# Mutating a minibinder against Nocardia NIPSNAP

Target, NIPSNAP from Nocardia: MTTTVTVIDEIAVPRERVEEWSRRWRSDYLPGAGDRGMRVIRQCRGFTSADTVTLLIQWELPGIYEFYRMRAAAGADDGVSRFWQWTDSLAVARSRRVLEEVR

Starting binder: SIRLTAKQVAAIFIFVDSKLQAGVSREEILRKARLLADNPDKARAVVKEEIKLPRFDEHVERIGAENEEKWRGLTPDGVMRLAERLVDNFQ

Predicted starting complex, target first:
């Protein structure tokens, strides 16, 4: 029985760019992420800063093997690279955490 | 010249991605990846001991098999191009 893997993306963007980033994420990143095995569990947004919105996306994958398989596929996909390069041109900060579920 | 098997590349791939997820710097990840790529006979054992991933050998076997065509026969420079792409793409 494999344990699930949780991936947490946090992307801090200027408030005026939130709708644009979210639209591009949904159109340019999300379908490919799904094809690579990442399922969206939760989306959250920050509400405490006037200038910057932190967007949180929680993904799930069935196990550690599927995570590394996804990473290999993402690494081979120029579209993934272009999306994150674009994100980095406007984001204040971003991070990813990768966690294994505890039984 | 050194040519790596797909399984040796898979072990190095797991090393690079695991250290990246742990927040290790680009410079340090690539430095260690080079050492592993230049010593492929020892790479799998070194990574297994350092990363301590449950079922490590099973993951190396499956990932190596899935990427056999792309990874078999890579030189250390080829492995470093893969590592750089992984680190630079992060997501």

All structures and effects on binding described here are computed predictions, not laboratory measurements.

## Design 1: N89Y

Is the binder mutation N89Y affinity-enhancing, affinity-reducing or affinity-neutral?

Result: Predicted affinity-neutral, so the start remains the running best. In helix 5, binder Asn89 hydrogen-bonds to target Ser81. Tyrosine gives up that bond but spreads across target Ser81, Trp84 and Gln85, apparently an even trade.

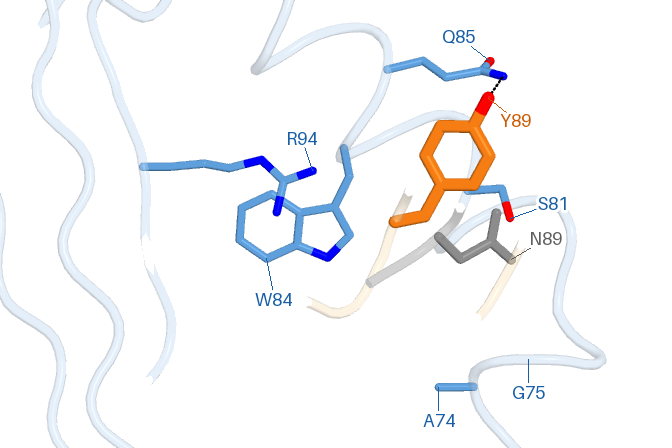
N89Y near target Ser81, Trp84 and Gln85, with the old side chain gray, the new one orange and target residues blue. In every panel, a dashed line is a polar contact in that particular model; some don't hold up in repeat predictions, and the text doesn't count them.

## Design 2: D17Y

If you try D17Y, what do you anticipate for binding?

Result: A large predicted decline. In helix 1, binder Asp17 lies against target Tyr68 and forms a salt bridge with target Arg71. With tyrosine, the binder cannot be placed reliably, plausibly because a bulky, neutral ring cannot replace that charge pair.

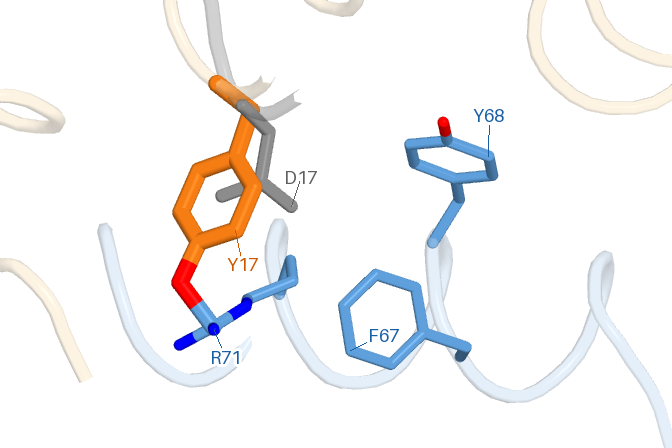
D17Y beside target Phe67, Tyr68 and Arg71.

## Design 3: I63L and Q91R

Do I63L and Q91R together help or hurt?

Result: They help predicted binding greatly, giving a new running best. In helix 4, binder Leu63 meets target Tyr65 and Tyr68, as isoleucine does. At the binder's tail, Arg91 only grazes target Arg94, losing Gln91's backbone hydrogen bonds to target Arg71 and Arg96, while binder Phe90 gains target Ala74 and Val80. Better packing may be responsible, but neither mutation can be credited alone.

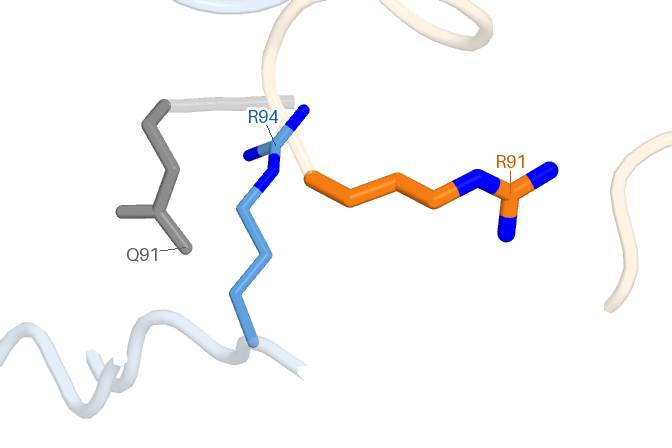
Q91R near target Arg94, with the old binder overlaid on the new pose.

## Design 4: R62Y and N89M

How would you categorise R62Y with N89M: enhancing, reducing or neutral?

Result: Strongly affinity-reducing in the prediction. In helix 4, binder Tyr62 stays against target Tyr65 and adds a hydrogen bond to target Arg69. Binder Met89 loses a hydrogen bond to target Gln85 but reaches target Ala74, Gly75 and Val80. Elsewhere, binder Ser18, Gln21 and Leu53 lose contacts with target Tyr68, Phe67 and Ile64, respectively, which may outweigh the local gains.

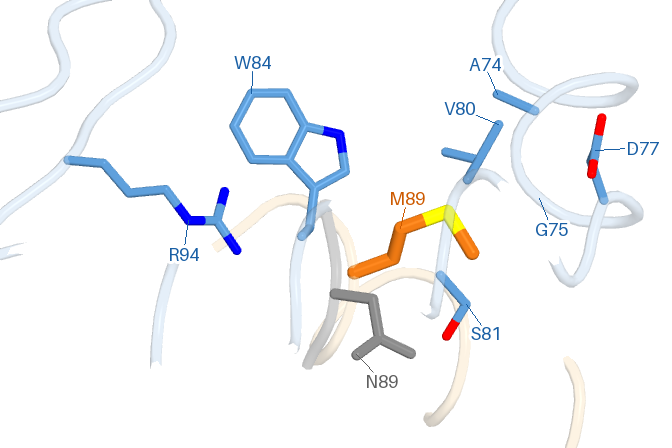
N89M near target Ala74, Gly75, Val80 and Ser81.

## Design 5: I14V

What would you expect from I14V?

Result: A decline in modelled binding. Either side chain at this helix 1 position rests on target Tyr68, but valine is one carbon smaller and probably covers the ring less well.

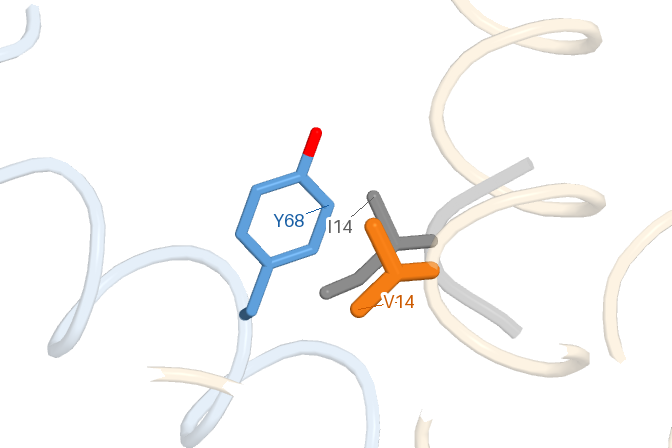
I14V beside target Tyr68.

## Design 6: K70R

Does K70R help or hurt?

Result: It is predicted to help, and joins the running best. In helix 4, binder Lys70 only brushes target Ala72 and Ala76, whereas arginine settles against Ala76. Its broad, flat end may suit this small side chain, and binder Arg62 and Glu66 also gain contacts with target Tyr65.

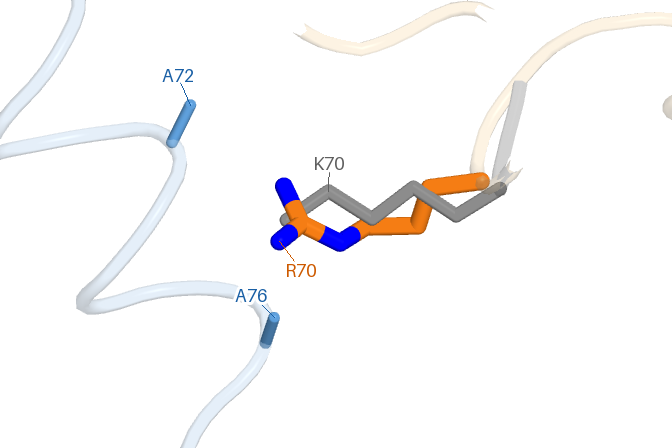
K70R near target Ala72 and Ala76.

## Design 7: H59F and R85E

Do H59F and R85E enhance affinity, reduce it or leave it alone?

Result: Predicted affinity stays about the same. In helix 4, binder Phe59 keeps histidine's contacts with target Ile64 and Tyr65. In helix 5, binder Glu85 loses arginine's salt bridge to target Asp78 and hydrogen bonds to target Gly75 and Ser81. Either those links matter little or the phenylalanine compensates. Neither mutation is kept.

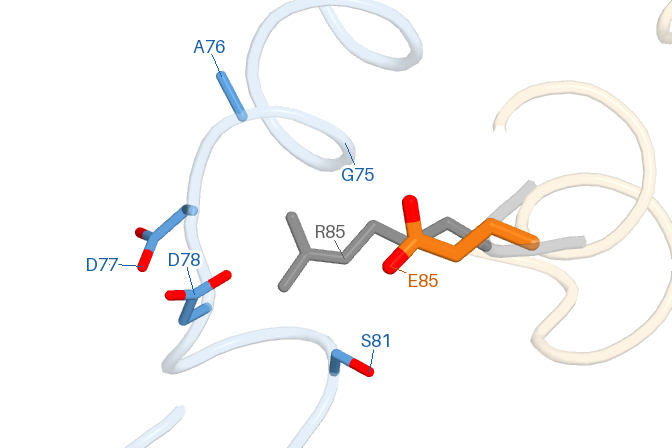
R85E near target Gly75, Asp78 and Ser81.

## Design 8: R91D

What outcome do you anticipate for R91D?

Result: A predicted decline. Unlike the loosely engaged arginine, binder Asp91 forms salt bridges with target Arg36 and Arg96 and a hydrogen bond to target Tyr29. These added contacts do not explain the outcome, though stripping water from a carboxylate may be costly.

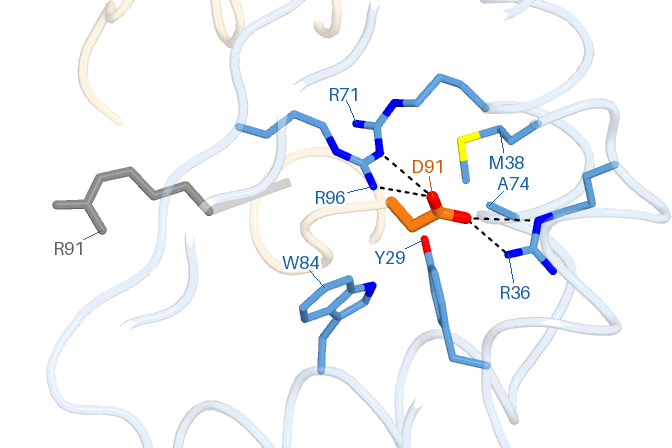
R91D near target Tyr29, Arg36 and Arg96, with the old binder overlaid on the new pose.

## Design 9: F13W

Will F13W help or hurt?

Result: It hurts computed binding. In helix 1, binder Phe13 touches target Tyr68, Arg71 and Ala72. Tryptophan loses Tyr68, and backbone hydrogen bonds from binder Leu86 and Asp88 to the target disappear too, suggesting that the larger ring crowds the interface.

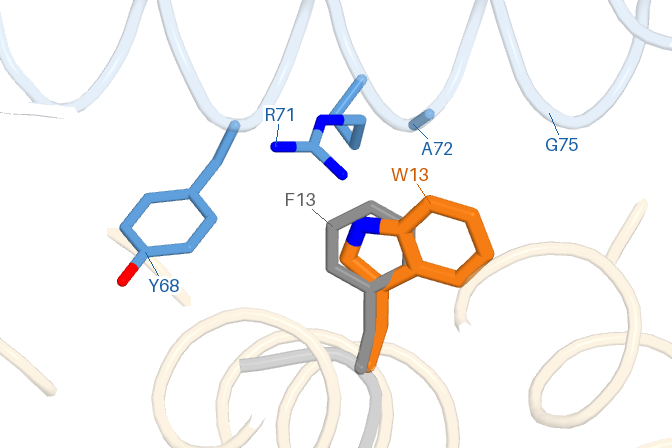
F13W beside target Tyr68, Arg71 and Ala72.

## Design 10: F13Q

Where does F13Q belong: enhancing, reducing or neutral?

Result: Predicted affinity-enhancing, making this the running best. Binder Gln13 still touches target Arg71 and Ala72 and now hydrogen-bonds to the backbone of target Tyr68. Binder Gln21 also gains a bond to the backbone of target Val98. The benefit could come from these bonds or from shedding the ring.

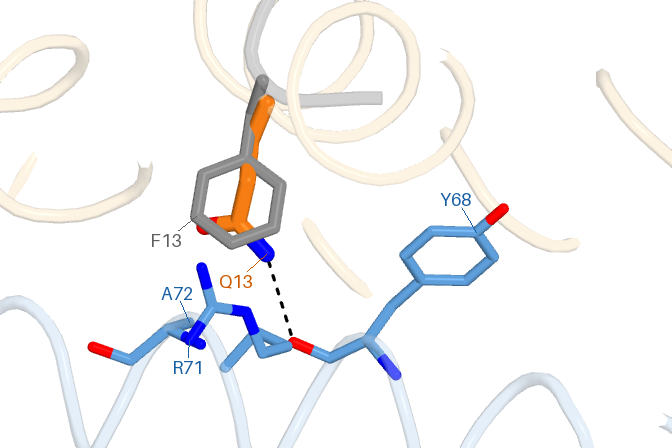
F13Q beside target Tyr68, Arg71 and Ala72.

## Design 11: Q13A and N89D

If you combine Q13A with N89D, what happens to binding?

Result: Essentially no predicted change, and neither is kept. Binder Ala13 has no lasting contact with the target. Binder Asp89 stays against target Trp84 but loses the hydrogen bond to target Ser81. Both original side chains look dispensable, unless the mutations offset each other.

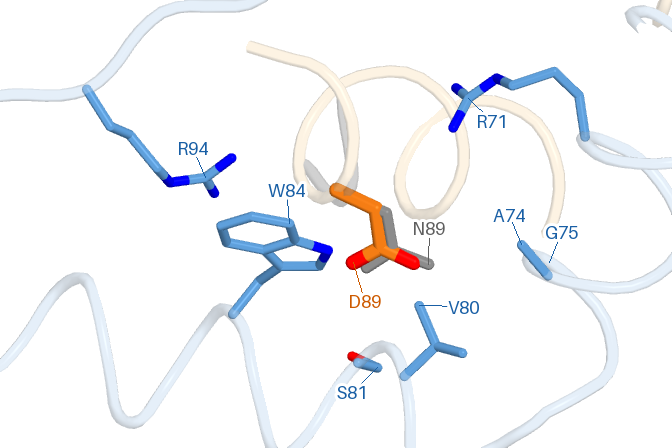
N89D near target Ser81, Trp84 and Arg94.

## Design 12: H59E and W71F

Does pairing H59E with W71F help or hurt?

Result: It hurts predicted binding badly. Binder Glu59 keeps target Tyr65 but loses Ile64, while binder Phe71 scarcely reaches target Ala72, on which tryptophan rests. Binder Leu63 and Glu66 also stop packing against target Tyr65. A charge beside nonpolar surface, a smaller ring, or both may loosen helix 4.

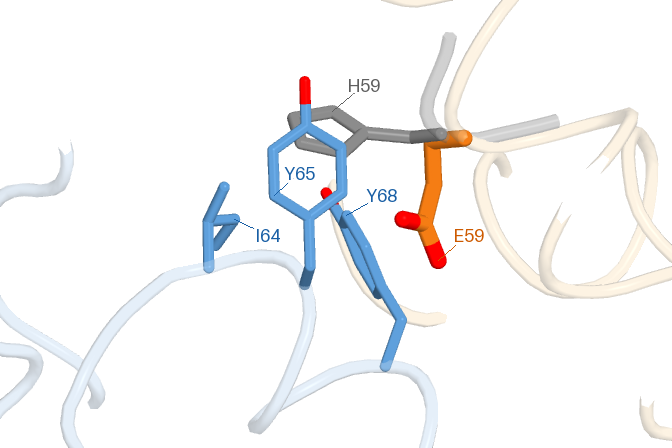
H59E beside target Ile64, Tyr65 and Tyr68.

## Design 13: R55N

Would you call R55N enhancing, reducing or neutral?

Result: Affinity-neutral as modelled, and not retained. Binder Arg55, in a loop, only skims target Met1 and Thr2. Asparagine makes no persistent contact, but there is probably little to lose.

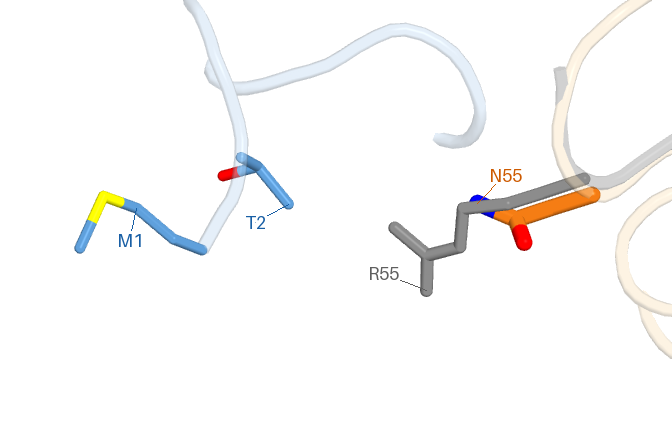
R55N near target Met1 and Thr2.

## Design 14: L63F

What do you expect L63F to do?

Result: Predicted binding declines sharply. Like leucine, binder Phe63 touches target Tyr65, Tyr68 and Arg69, but neighbouring binder Arg62 loses its backbone hydrogen bond to Tyr65. The space seems too tight for a rigid aromatic ring.

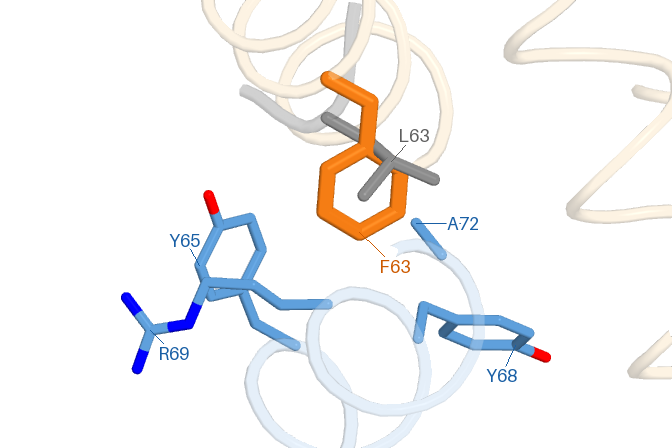
L63F among target Tyr65, Tyr68 and Arg69.

## Design 15: Q13V

Is Q13V a help or a hindrance?

Result: Neither, by prediction, so glutamine stays. Binder Val13 loses the bond to target Tyr68 and has no stable target contact. This suggests that F13Q owes its gain more to removing the ring than to adding that bond.

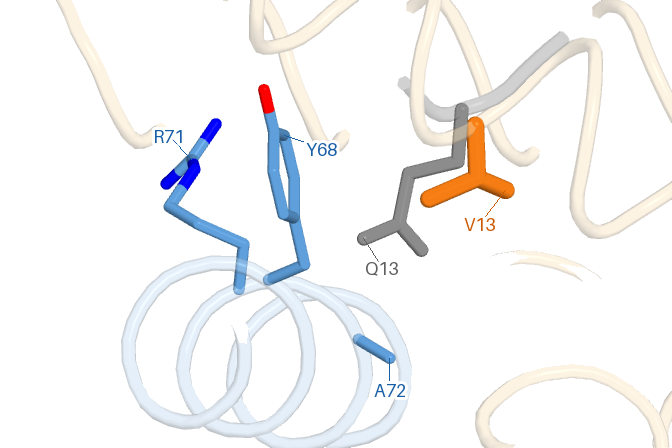
Q13V near target Tyr68, Arg71 and Ala72.

## Design 16: D88N

Is D88N affinity-enhancing, affinity-reducing or affinity-neutral?

Result: Predicted affinity-neutral, and not carried forward. This helix 5 position makes a backbone hydrogen bond to target Arg94 with either residue, so its charge appears unimportant.

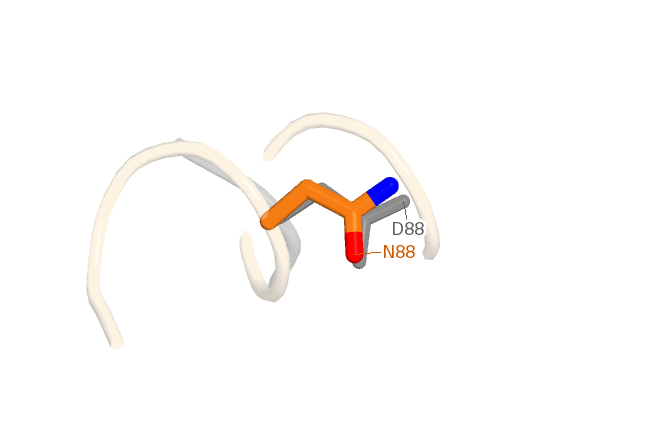
D88N, with no target residue close enough to draw.

## Design 17: K42S

If you try K42S, what outcome do you foresee?

Result: Essentially no change in predicted binding, and the running best stands. Neither lysine nor serine at this helix 3 position keeps contact with the target, which probably explains the indifference.

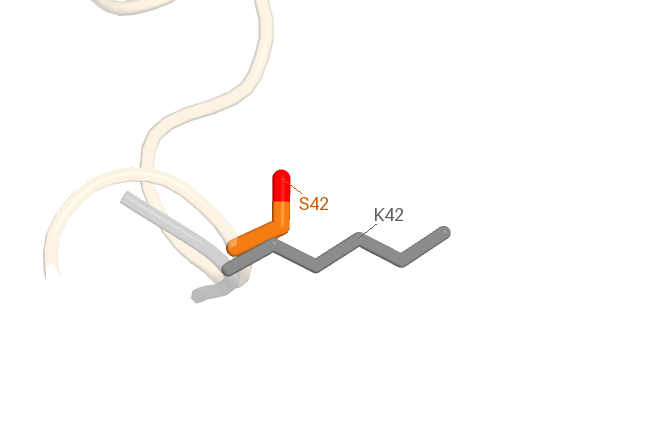
K42S, with no target residue near enough to show.

## What this target wants

The overall best is design 10, which carries F13Q, I63L, K70R and Q91R and is predicted to bind far better than the start.

Final binder: SIRLTAKQVAAIQIFVDSKLQAGVSREEILRKARLLADNPDKARAVVKEEIKLPRFDEHVERLGAENEERWRGLTPDGVMRLAERLVDNFR

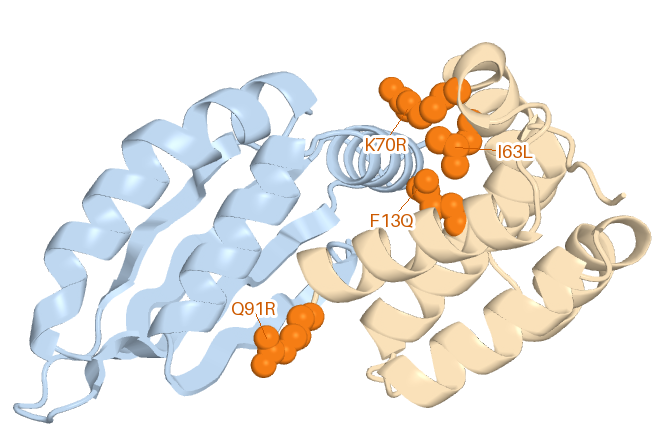
The final complex, with the target pale blue, the binder pale orange and side chains that differ from the start as orange spheres.

The predictions favor a close fit of binder helices 1 and 4 against the target's helical surface from Ile64 to Ala76. On helix 1, that means acidic Asp17 opposite target Arg71, isoleucine rather than valine at 14 against target Tyr68, and a nonaromatic residue at 13. On helix 4, they favor leucine at 63 against target Tyr65 and Tyr68, and arginine at 70 against target Ala76. Keeping Arg62, a ring at 59 and Trp71 in the binder also looks prudent, although that evidence comes from paired mutations.

Binder helix 5 adds contacts around target Ser81 and Arg94 and tolerates some change at 88 and 89, as do the outlying binder positions 42 and 55. The predictions argue against aromatic bulk at binder positions 13, 17 and 63, and against aspartate at 91, despite the salt bridges it offers.